User: The target is a bacterial UPF0033 domain-containing protein: MSSDRIVDARGLSCPQPVLMTRRALEESGDLPLTVLVSTVTSRENVIRFGTSKGLKVSFEETPEGDFRVTFSR

The starting nanobody, numbered sequentially like the target, is: EVQLVESGGGVVQPGGSLRLSCAASGFTSSDHFMSWVRQAPGKGPEWVSSIDTEGDFTLYADSVKGRFTISRDNSKNTLYLQMNSLRPEDTALYYCARDAGPDVEEWGDYSSQGTLVTVSS

Here is the predicted structure of the unmutated complex.
Amino acid sequence: MSSDRIVDARGLSCPQPVLMTRRALEESGDLPLTVLVSTVTSRENVIRFGTSKGLKVSFEETPEGDFRVTFSR
Amino acid sequence: EVQLVESGGGVVQPGGSLRLSCAASGFTSSDHFMSWVRQAPGKGPEWVSSIDTEGDFTLYADSVKGRFTISRDNSKNTLYLQMNSLRPEDTALYYCARDAGPDVEEWGDYSSQGTLVTVSS
Repeated sequence: MSSDRIVDARGLSCPQPVLMTRRALEESGDLPLTVLVSTVTSRENVIRFGTSKGLKVSFEETPEGDFRVTFSR
Repeated sequence: EVQLVESGGGVVQPGGSLRLSCAASGFTSSDHFMSWVRQAPGKGPEWVSSIDTEGDFTLYADSVKGRFTISRDNSKNTLYLQMNSLRPEDTALYYCARDAGPDVEEWGDYSSQGTLVTVSS
């Protein structure tokens, strides 16, 4: 089983969600990768980062008001 | 050993500009995200801006967005911060930092000195 690749950056301030995302991509290029964030600002920064790396990016809001940002090829 | 040396601080009036430099040694700076962090008197550290390894991706704190520009010259192992439209609340000791690794809420390596920016009329 590929485990779901999840980076949990909820509750963290900029720039940590992007840095954690970068480290996950450096550890493995396996996709999809999902990043959890708590704010619109972190969501947008993570989206911009994935886009800058040439990845397809989508997101959804959780019932709790957090965001899941998913990278794919 | 890792060393980060900042320069370019000074006293400037509101609306003015300064350009900070950070000379890095003891590591290949192009392998790391680099950041500017500032600390106003009596306050905790505040992240200001970060730049990726190649200079193509930048992040800014909302408080400085549109006024500050981070850049790097990897051939010189040097990081820059162009600060325009300075305000009194930008007064702080400014440090450059290298990313600290996978699990940190704090930056890994800071210089011991920093460079002081004072914005005062």

Expert: All structures and binding effects here are computed, not measured.

User: What happens with leucine in place of the binder's Phe57, tyrosine in place of Asp99 and aspartate in place of Glu106?

Expert: This mutant ranks far worse than the start, which remains the template. Originally, Phe57 rests against target Val18, Arg48 and Phe49, while Asp99 forms a salt bridge with target Arg22. Losing either could matter, but the mutant has no reliable pose to inspect.

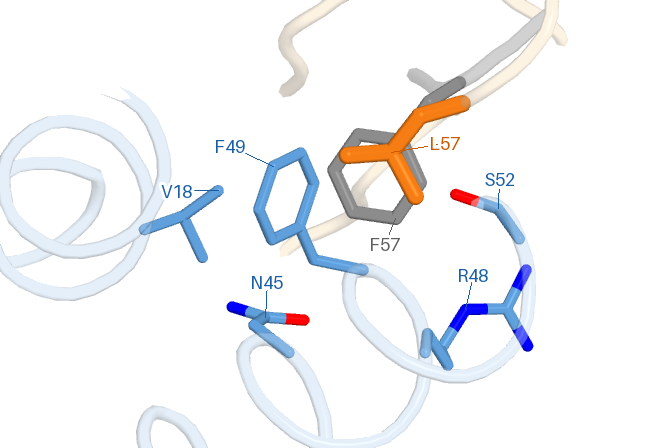
Leucine (orange) in place of Phe57 (gray), with target residues including Val18, Arg48 and Phe49 in blue. Throughout, dashed lines are the polar contacts of just the one model drawn; a bond that most other predictions lack is treated as absent in the text.

User: What about proline in place of Phe33, glutamate in place of Asp52 and leucine in place of Pro102?

Expert: The set is predicted to be neutral and is not kept. Pro33 retains target Arg22 but loses Val18, Leu19 and Phe49. The longer Glu52 still pairs with target Lys53 and adds Arg22 and Phe49, perhaps compensating. Residue 102 trades target Arg23 for Leu19.

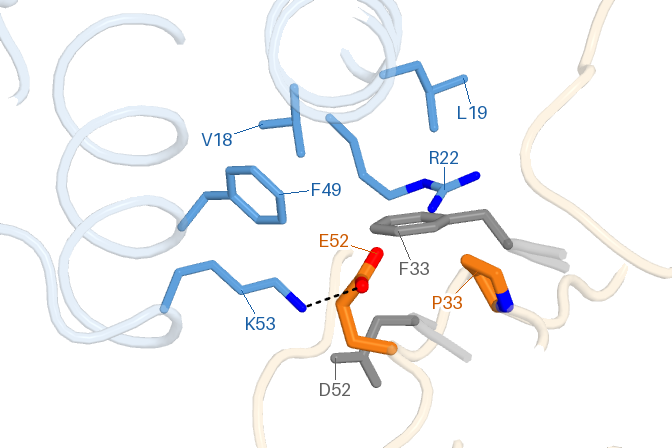
Proline in place of Phe33 and glutamate in place of Asp52, near target Arg22, Phe49 and Lys53.

User: And aspartate in place of Phe33, tryptophan in place of Phe57 and methionine in place of Trp107?

Expert: They are predicted to be strongly deleterious. All three original rings touch hydrophobic target residues, with Trp107 on Leu19. No credible pose emerges, though charge and altered bulk plausibly suit that surface poorly.

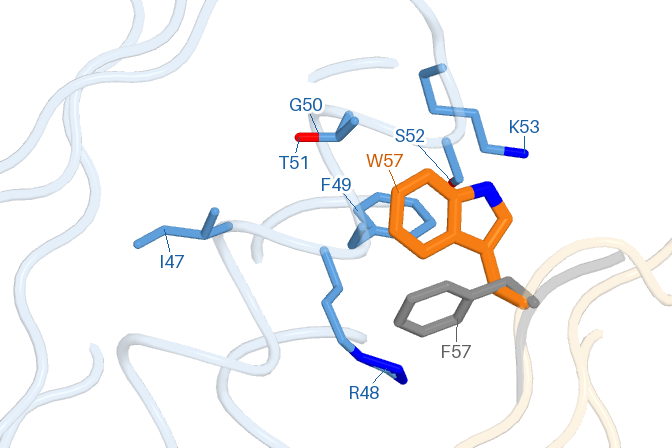
Tryptophan in place of Phe57, overlaid on the template's pose near target Arg48, Phe49 and Ser52.

User: How about glutamine in place of Thr58, glutamate in place of Asp103 and tyrosine in place of Val104?

Expert: The mutant ranks about level, so the template stays. Tyr104 hydrogen-bonds to target Gln16, which valine only grazes, but residue 58 loses its backbone hydrogen bond to target Arg48. These effects may cancel. Neither acid at 103 makes a lasting contact.

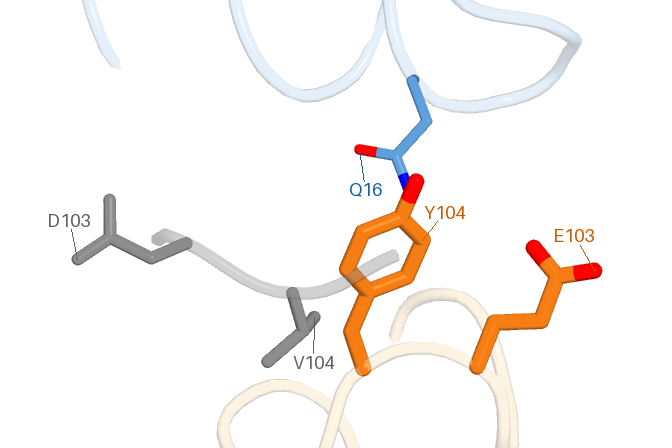
Tyrosine in place of Val104 and glutamate in place of Asp103, with target Gln16 and the template overlaid on the new pose.

User: What comes of leucine in place of Phe33, aspartate in place of Thr53 and phenylalanine in place of Gly108?

Expert: This mutant ranks better and becomes the template. Leu33 keeps target Leu19 and Arg22 while releasing Val18 and Phe49. Previously unengaged, binder position 53 now pairs with target Lys53, and binder Asp52 gains a bridge to target Arg22. Charge pairing is a likely contributor, though no edit is isolated. Residue 108 makes no steady contact either way.

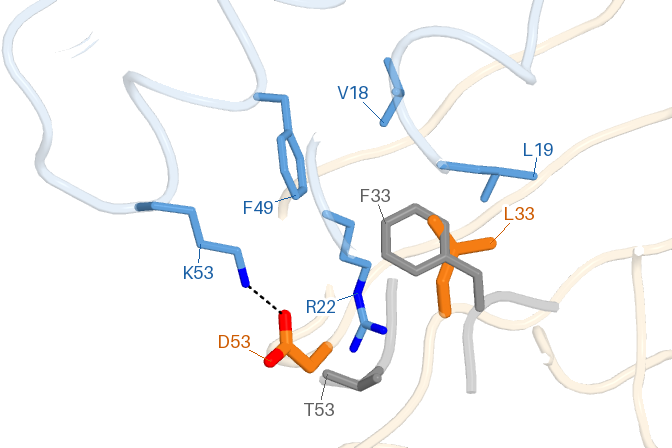
Leucine in place of Phe33 and aspartate in place of Thr53, near target Leu19, Arg22 and Lys53.

User: And phenylalanine in place of Ser29, aspartate in place of Glu54 and serine in place of Val104?

Expert: The combination is predicted to be beneficial, and all three carry forward. Ser104 makes a backbone hydrogen bond to target Arg23 that valine lacks, and binder Phe57 gains target Ser52. These may explain the gain, since Asp54 only brushes target Lys53 and position 29 stays unengaged.

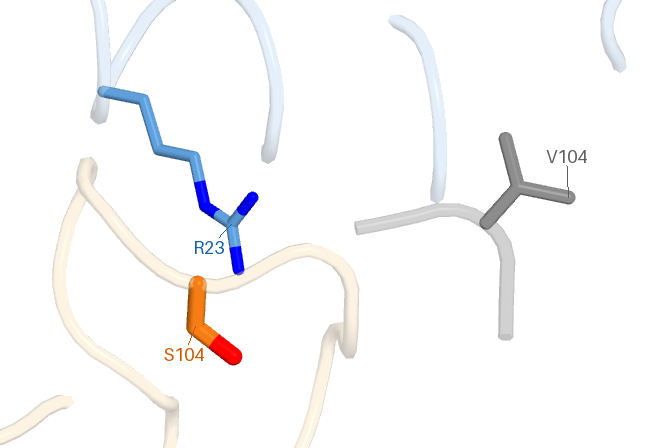
Serine in place of Val104 near target Arg23, with the previous template overlaid on the new pose.

User: What about tyrosine in place of both Asp52 and Phe57, with valine in place of Trp107?

Expert: These are predicted to destabilize the complex greatly, leaving no trustworthy pose. Tyrosine cannot reproduce Asp52's salt bridges to target Arg22 and Lys53, and valine is probably too small to cover target Leu19, Met20 and Arg23 as Trp107 does.

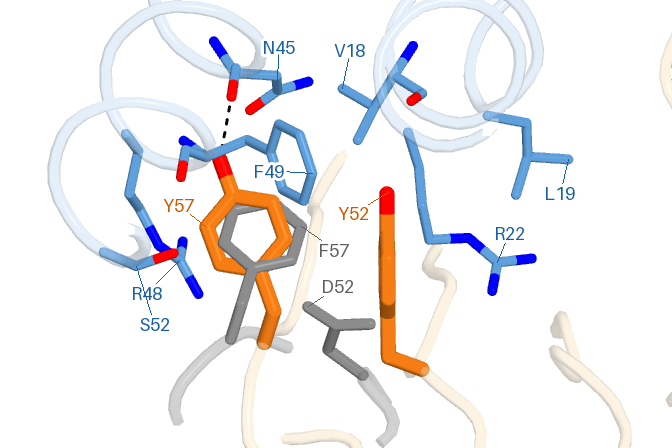
Tyrosine in place of Phe57 and Asp52, near target Val18, Arg22 and Phe49.

User: How do arginine in place of Asp54, asparagine in place of Asp56 and alanine in place of Gly101 fare?

Expert: They are predicted to be neutral and are left behind. The original residues only skim target Lys53, Ser52 and Arg23, respectively, and their replacements engage no further, which may explain the tolerance. Binder Asp52 loses its bridge to target Arg22 without evident cost.

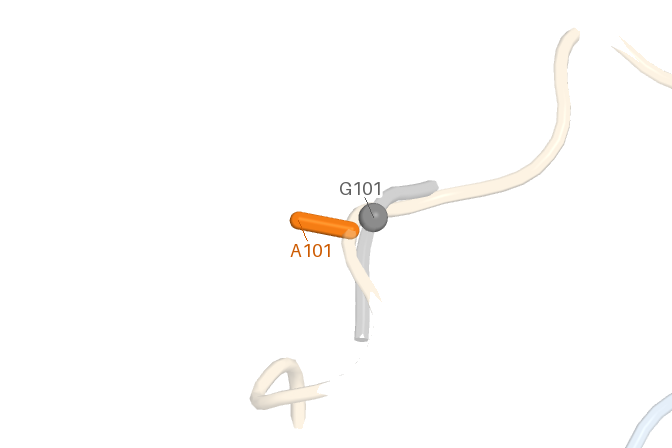
Alanine in place of Gly101, with no target residue near enough to draw.

User: And methionine in place of Phe57, serine in place of Asp99 and alanine in place of Ser104?

Expert: That mutant ranks worse. Met57 gains target Asn45 but loses Val18 and Ser52, and Ser99 gives up the salt bridge to target Arg22. Ala104 preserves the backbone bond to target Arg23. New contacts from binder Gly101 and Phe108 apparently do not cover the losses.

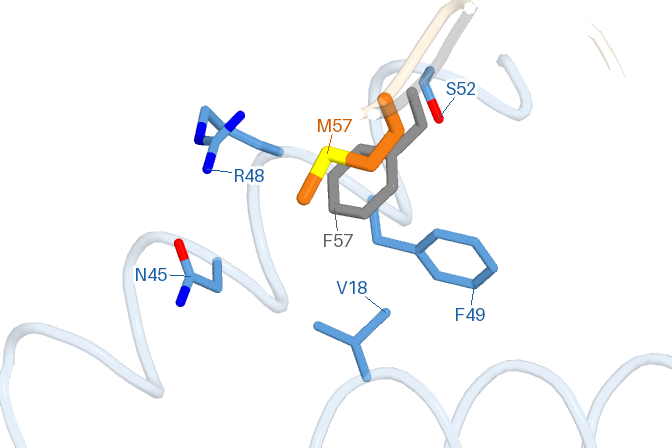
Methionine in place of Phe57, near target Val18, Asn45, Arg48 and Phe49.

User: What follows from threonine in place of Leu59 and tyrosine in place of Ser104?

Expert: The pair ranks far worse, with no dependable pose. Leu59 nestles among target Cys14, Pro15, Val18 and Asn45. Because Tyr104 is tolerated in an earlier mutant, suspicion falls on the shorter, more polar threonine, although Ser104's bond to target Arg23 may also be lost.

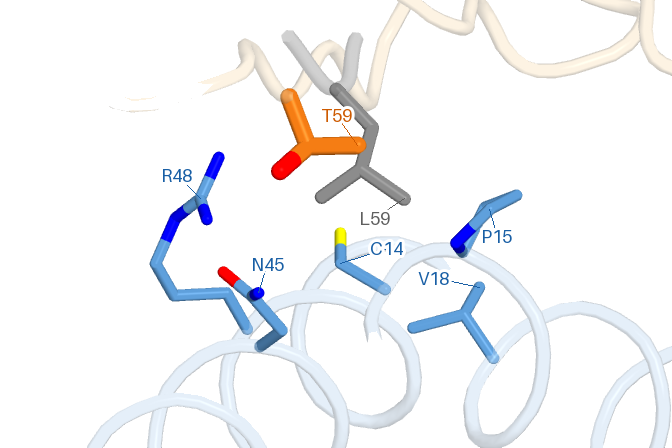
Threonine in place of Leu59, near target Cys14, Pro15, Val18 and Asn45.

User: What about tyrosine in place of both Leu59 and Trp107, with glutamine in place of Ser104?

Expert: The predicted effect is strongly deleterious, and the new contacts cannot be assigned. Tyrosine might crowd Leu59's site by target Pro15, or bring an unwelcome hydroxyl to Trp107's site by target Leu19 and Met20.

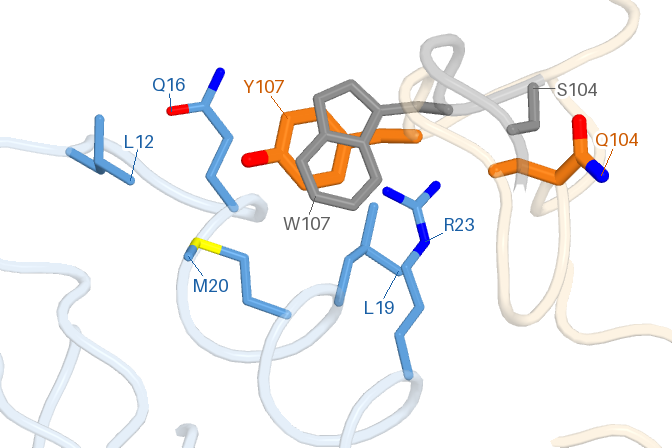
Tyrosine in place of Trp107 and glutamine in place of Ser104, near target Leu19, Met20 and Arg23.

User: And glutamine in place of Asp53 with aspartate in place of Trp107?

Expert: This mutant ranks far worse and cannot be placed reliably. Glutamine removes a charge paired with target Lys53, while aspartate replaces the ring covering target Leu19 and Met20 with a small acid. Both probably hurt.

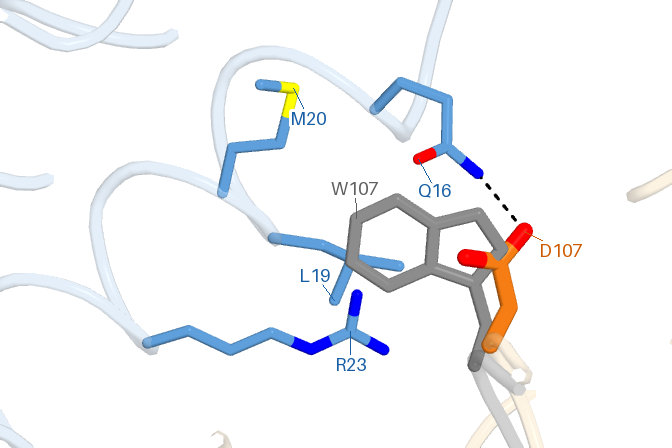
Aspartate in place of Trp107, near target Leu19, Met20 and Arg23.

User: How about tyrosine in place of His32, with phenylalanine in place of both Leu33 and Trp107?

Expert: Together they are predicted to destabilize the complex. Phe107 retains tryptophan's partners and adds target Gln16, Phe33 adds target Phe49, and residue 32 still hardly meets target Arg22. Binder Asp52 loses its bridge to that arginine, while binder Asp99 gains one to target Arg23. These mixed changes do not clearly explain the decline.

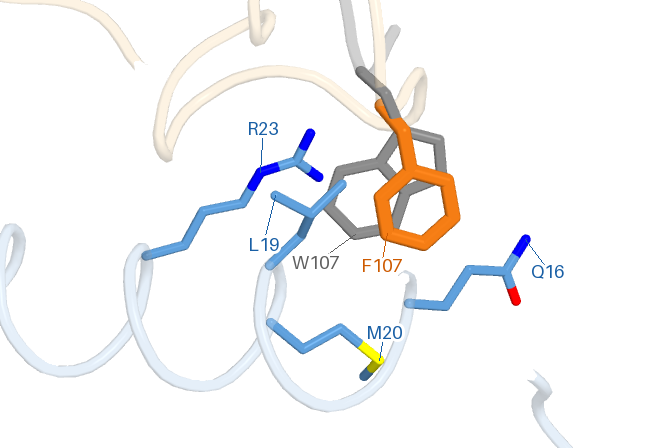
Phenylalanine in place of Trp107, near target Gln16, Leu19, Met20 and Arg23.

User: What happens with lysine in place of Leu33, leucine in place of Phe57 and asparagine in place of Asp99?

Expert: The mutant ranks far worse, without a convincing pose. Leu33 and Asp99 both contact target Arg22, so adding a positive charge and removing a negative one could cause repulsion. The ring against target Phe49 also disappears.

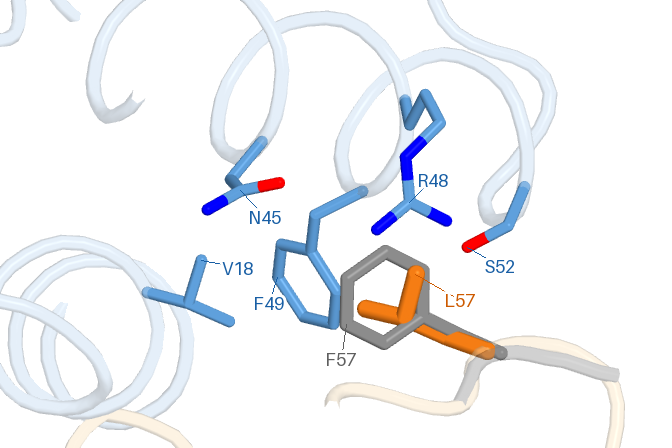
Leucine in place of Phe57, overlaid on the template's pose near target Val18, Arg48 and Phe49.

User: And asparagine in place of Asp56 with phenylalanine in place of Trp107?

Expert: This pair is predicted to stabilize the complex and joins the template. Phe107 keeps target Leu19 and Met20 and exchanges Arg23 for Gln16, while residue 56 still just grazes target Ser52. The smaller ring may fit better, but each edit also appears in an earlier mutant that does not improve, so neither earns sole credit.

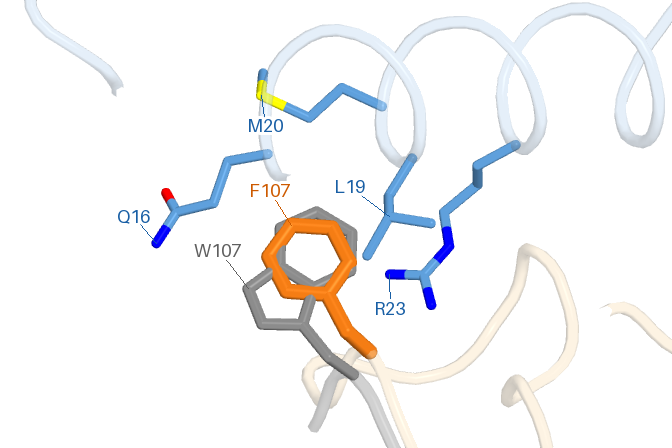
Phenylalanine in place of Trp107, beside target Gln16, Leu19, Met20 and Arg23.

User: What about phenylalanine in place of Leu33, serine in place of Pro102 and aspartate in place of Glu106?

Expert: They are predicted to be deleterious. Residues 102 and 106 keep their respective contacts with target Glu27 and Arg23. Phe33 adds target Phe49, but two salt bridges vanish: binder Asp52 to target Arg22, and binder Asp53 to target Lys53. The larger ring may disturb these neighboring acids.

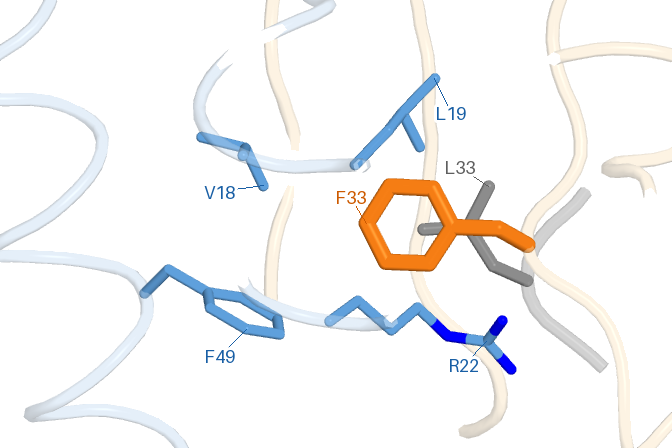
Phenylalanine in place of Leu33, near target Leu19, Arg22 and Phe49.

User: Which design ranks best overall?

Expert: The template carrying Phe29, Leu33, Asp53, Asp54, Asn56, Ser104, Phe107 and Phe108 ranks far better than the start, with a confidently predicted interface: EVQLVESGGGVVQPGGSLRLSCAASGFTFSDHLMSWVRQAPGKGPEWVSSIDDDGNFTLYADSVKGRFTISRDNSKNTLYLQMNSLRPEDTALYYCARDAGPDSEEFFDYSSQGTLVTVSS

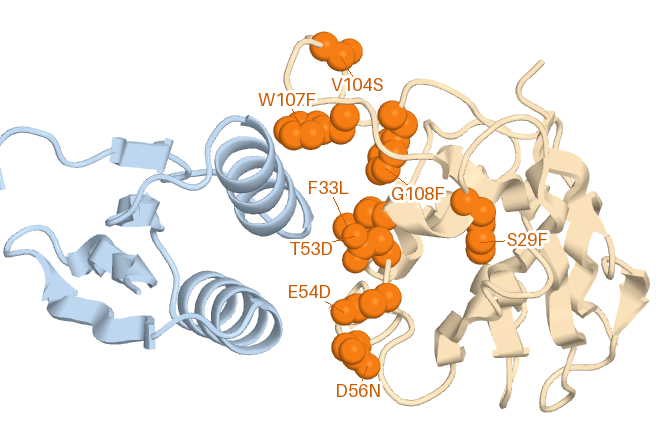
The final complex, with the target pale blue, the binder pale orange and side chains differing from the start as orange spheres.

User: What does this target want from a binder?

Expert: The predictions favor hydrophobic packing alongside acids. Binder Trp47 and Leu59 cover target Cys14 and Pro15, Phe57 lies against target Val18 and Phe49, and Leu33 and Phe107 share target Leu19. Aspartates at binder positions 52, 53 and 99 pair with target Arg22, the first two also with Lys53. Binder residues 58, 104 and 106 add backbone hydrogen bonds to target arginines.

Although grouped edits leave individual blame uncertain, the predictions argue against removing those acids, replacing Phe57 or Leu59, putting charge or phenylalanine at 33, or using small or polar side chains at 107.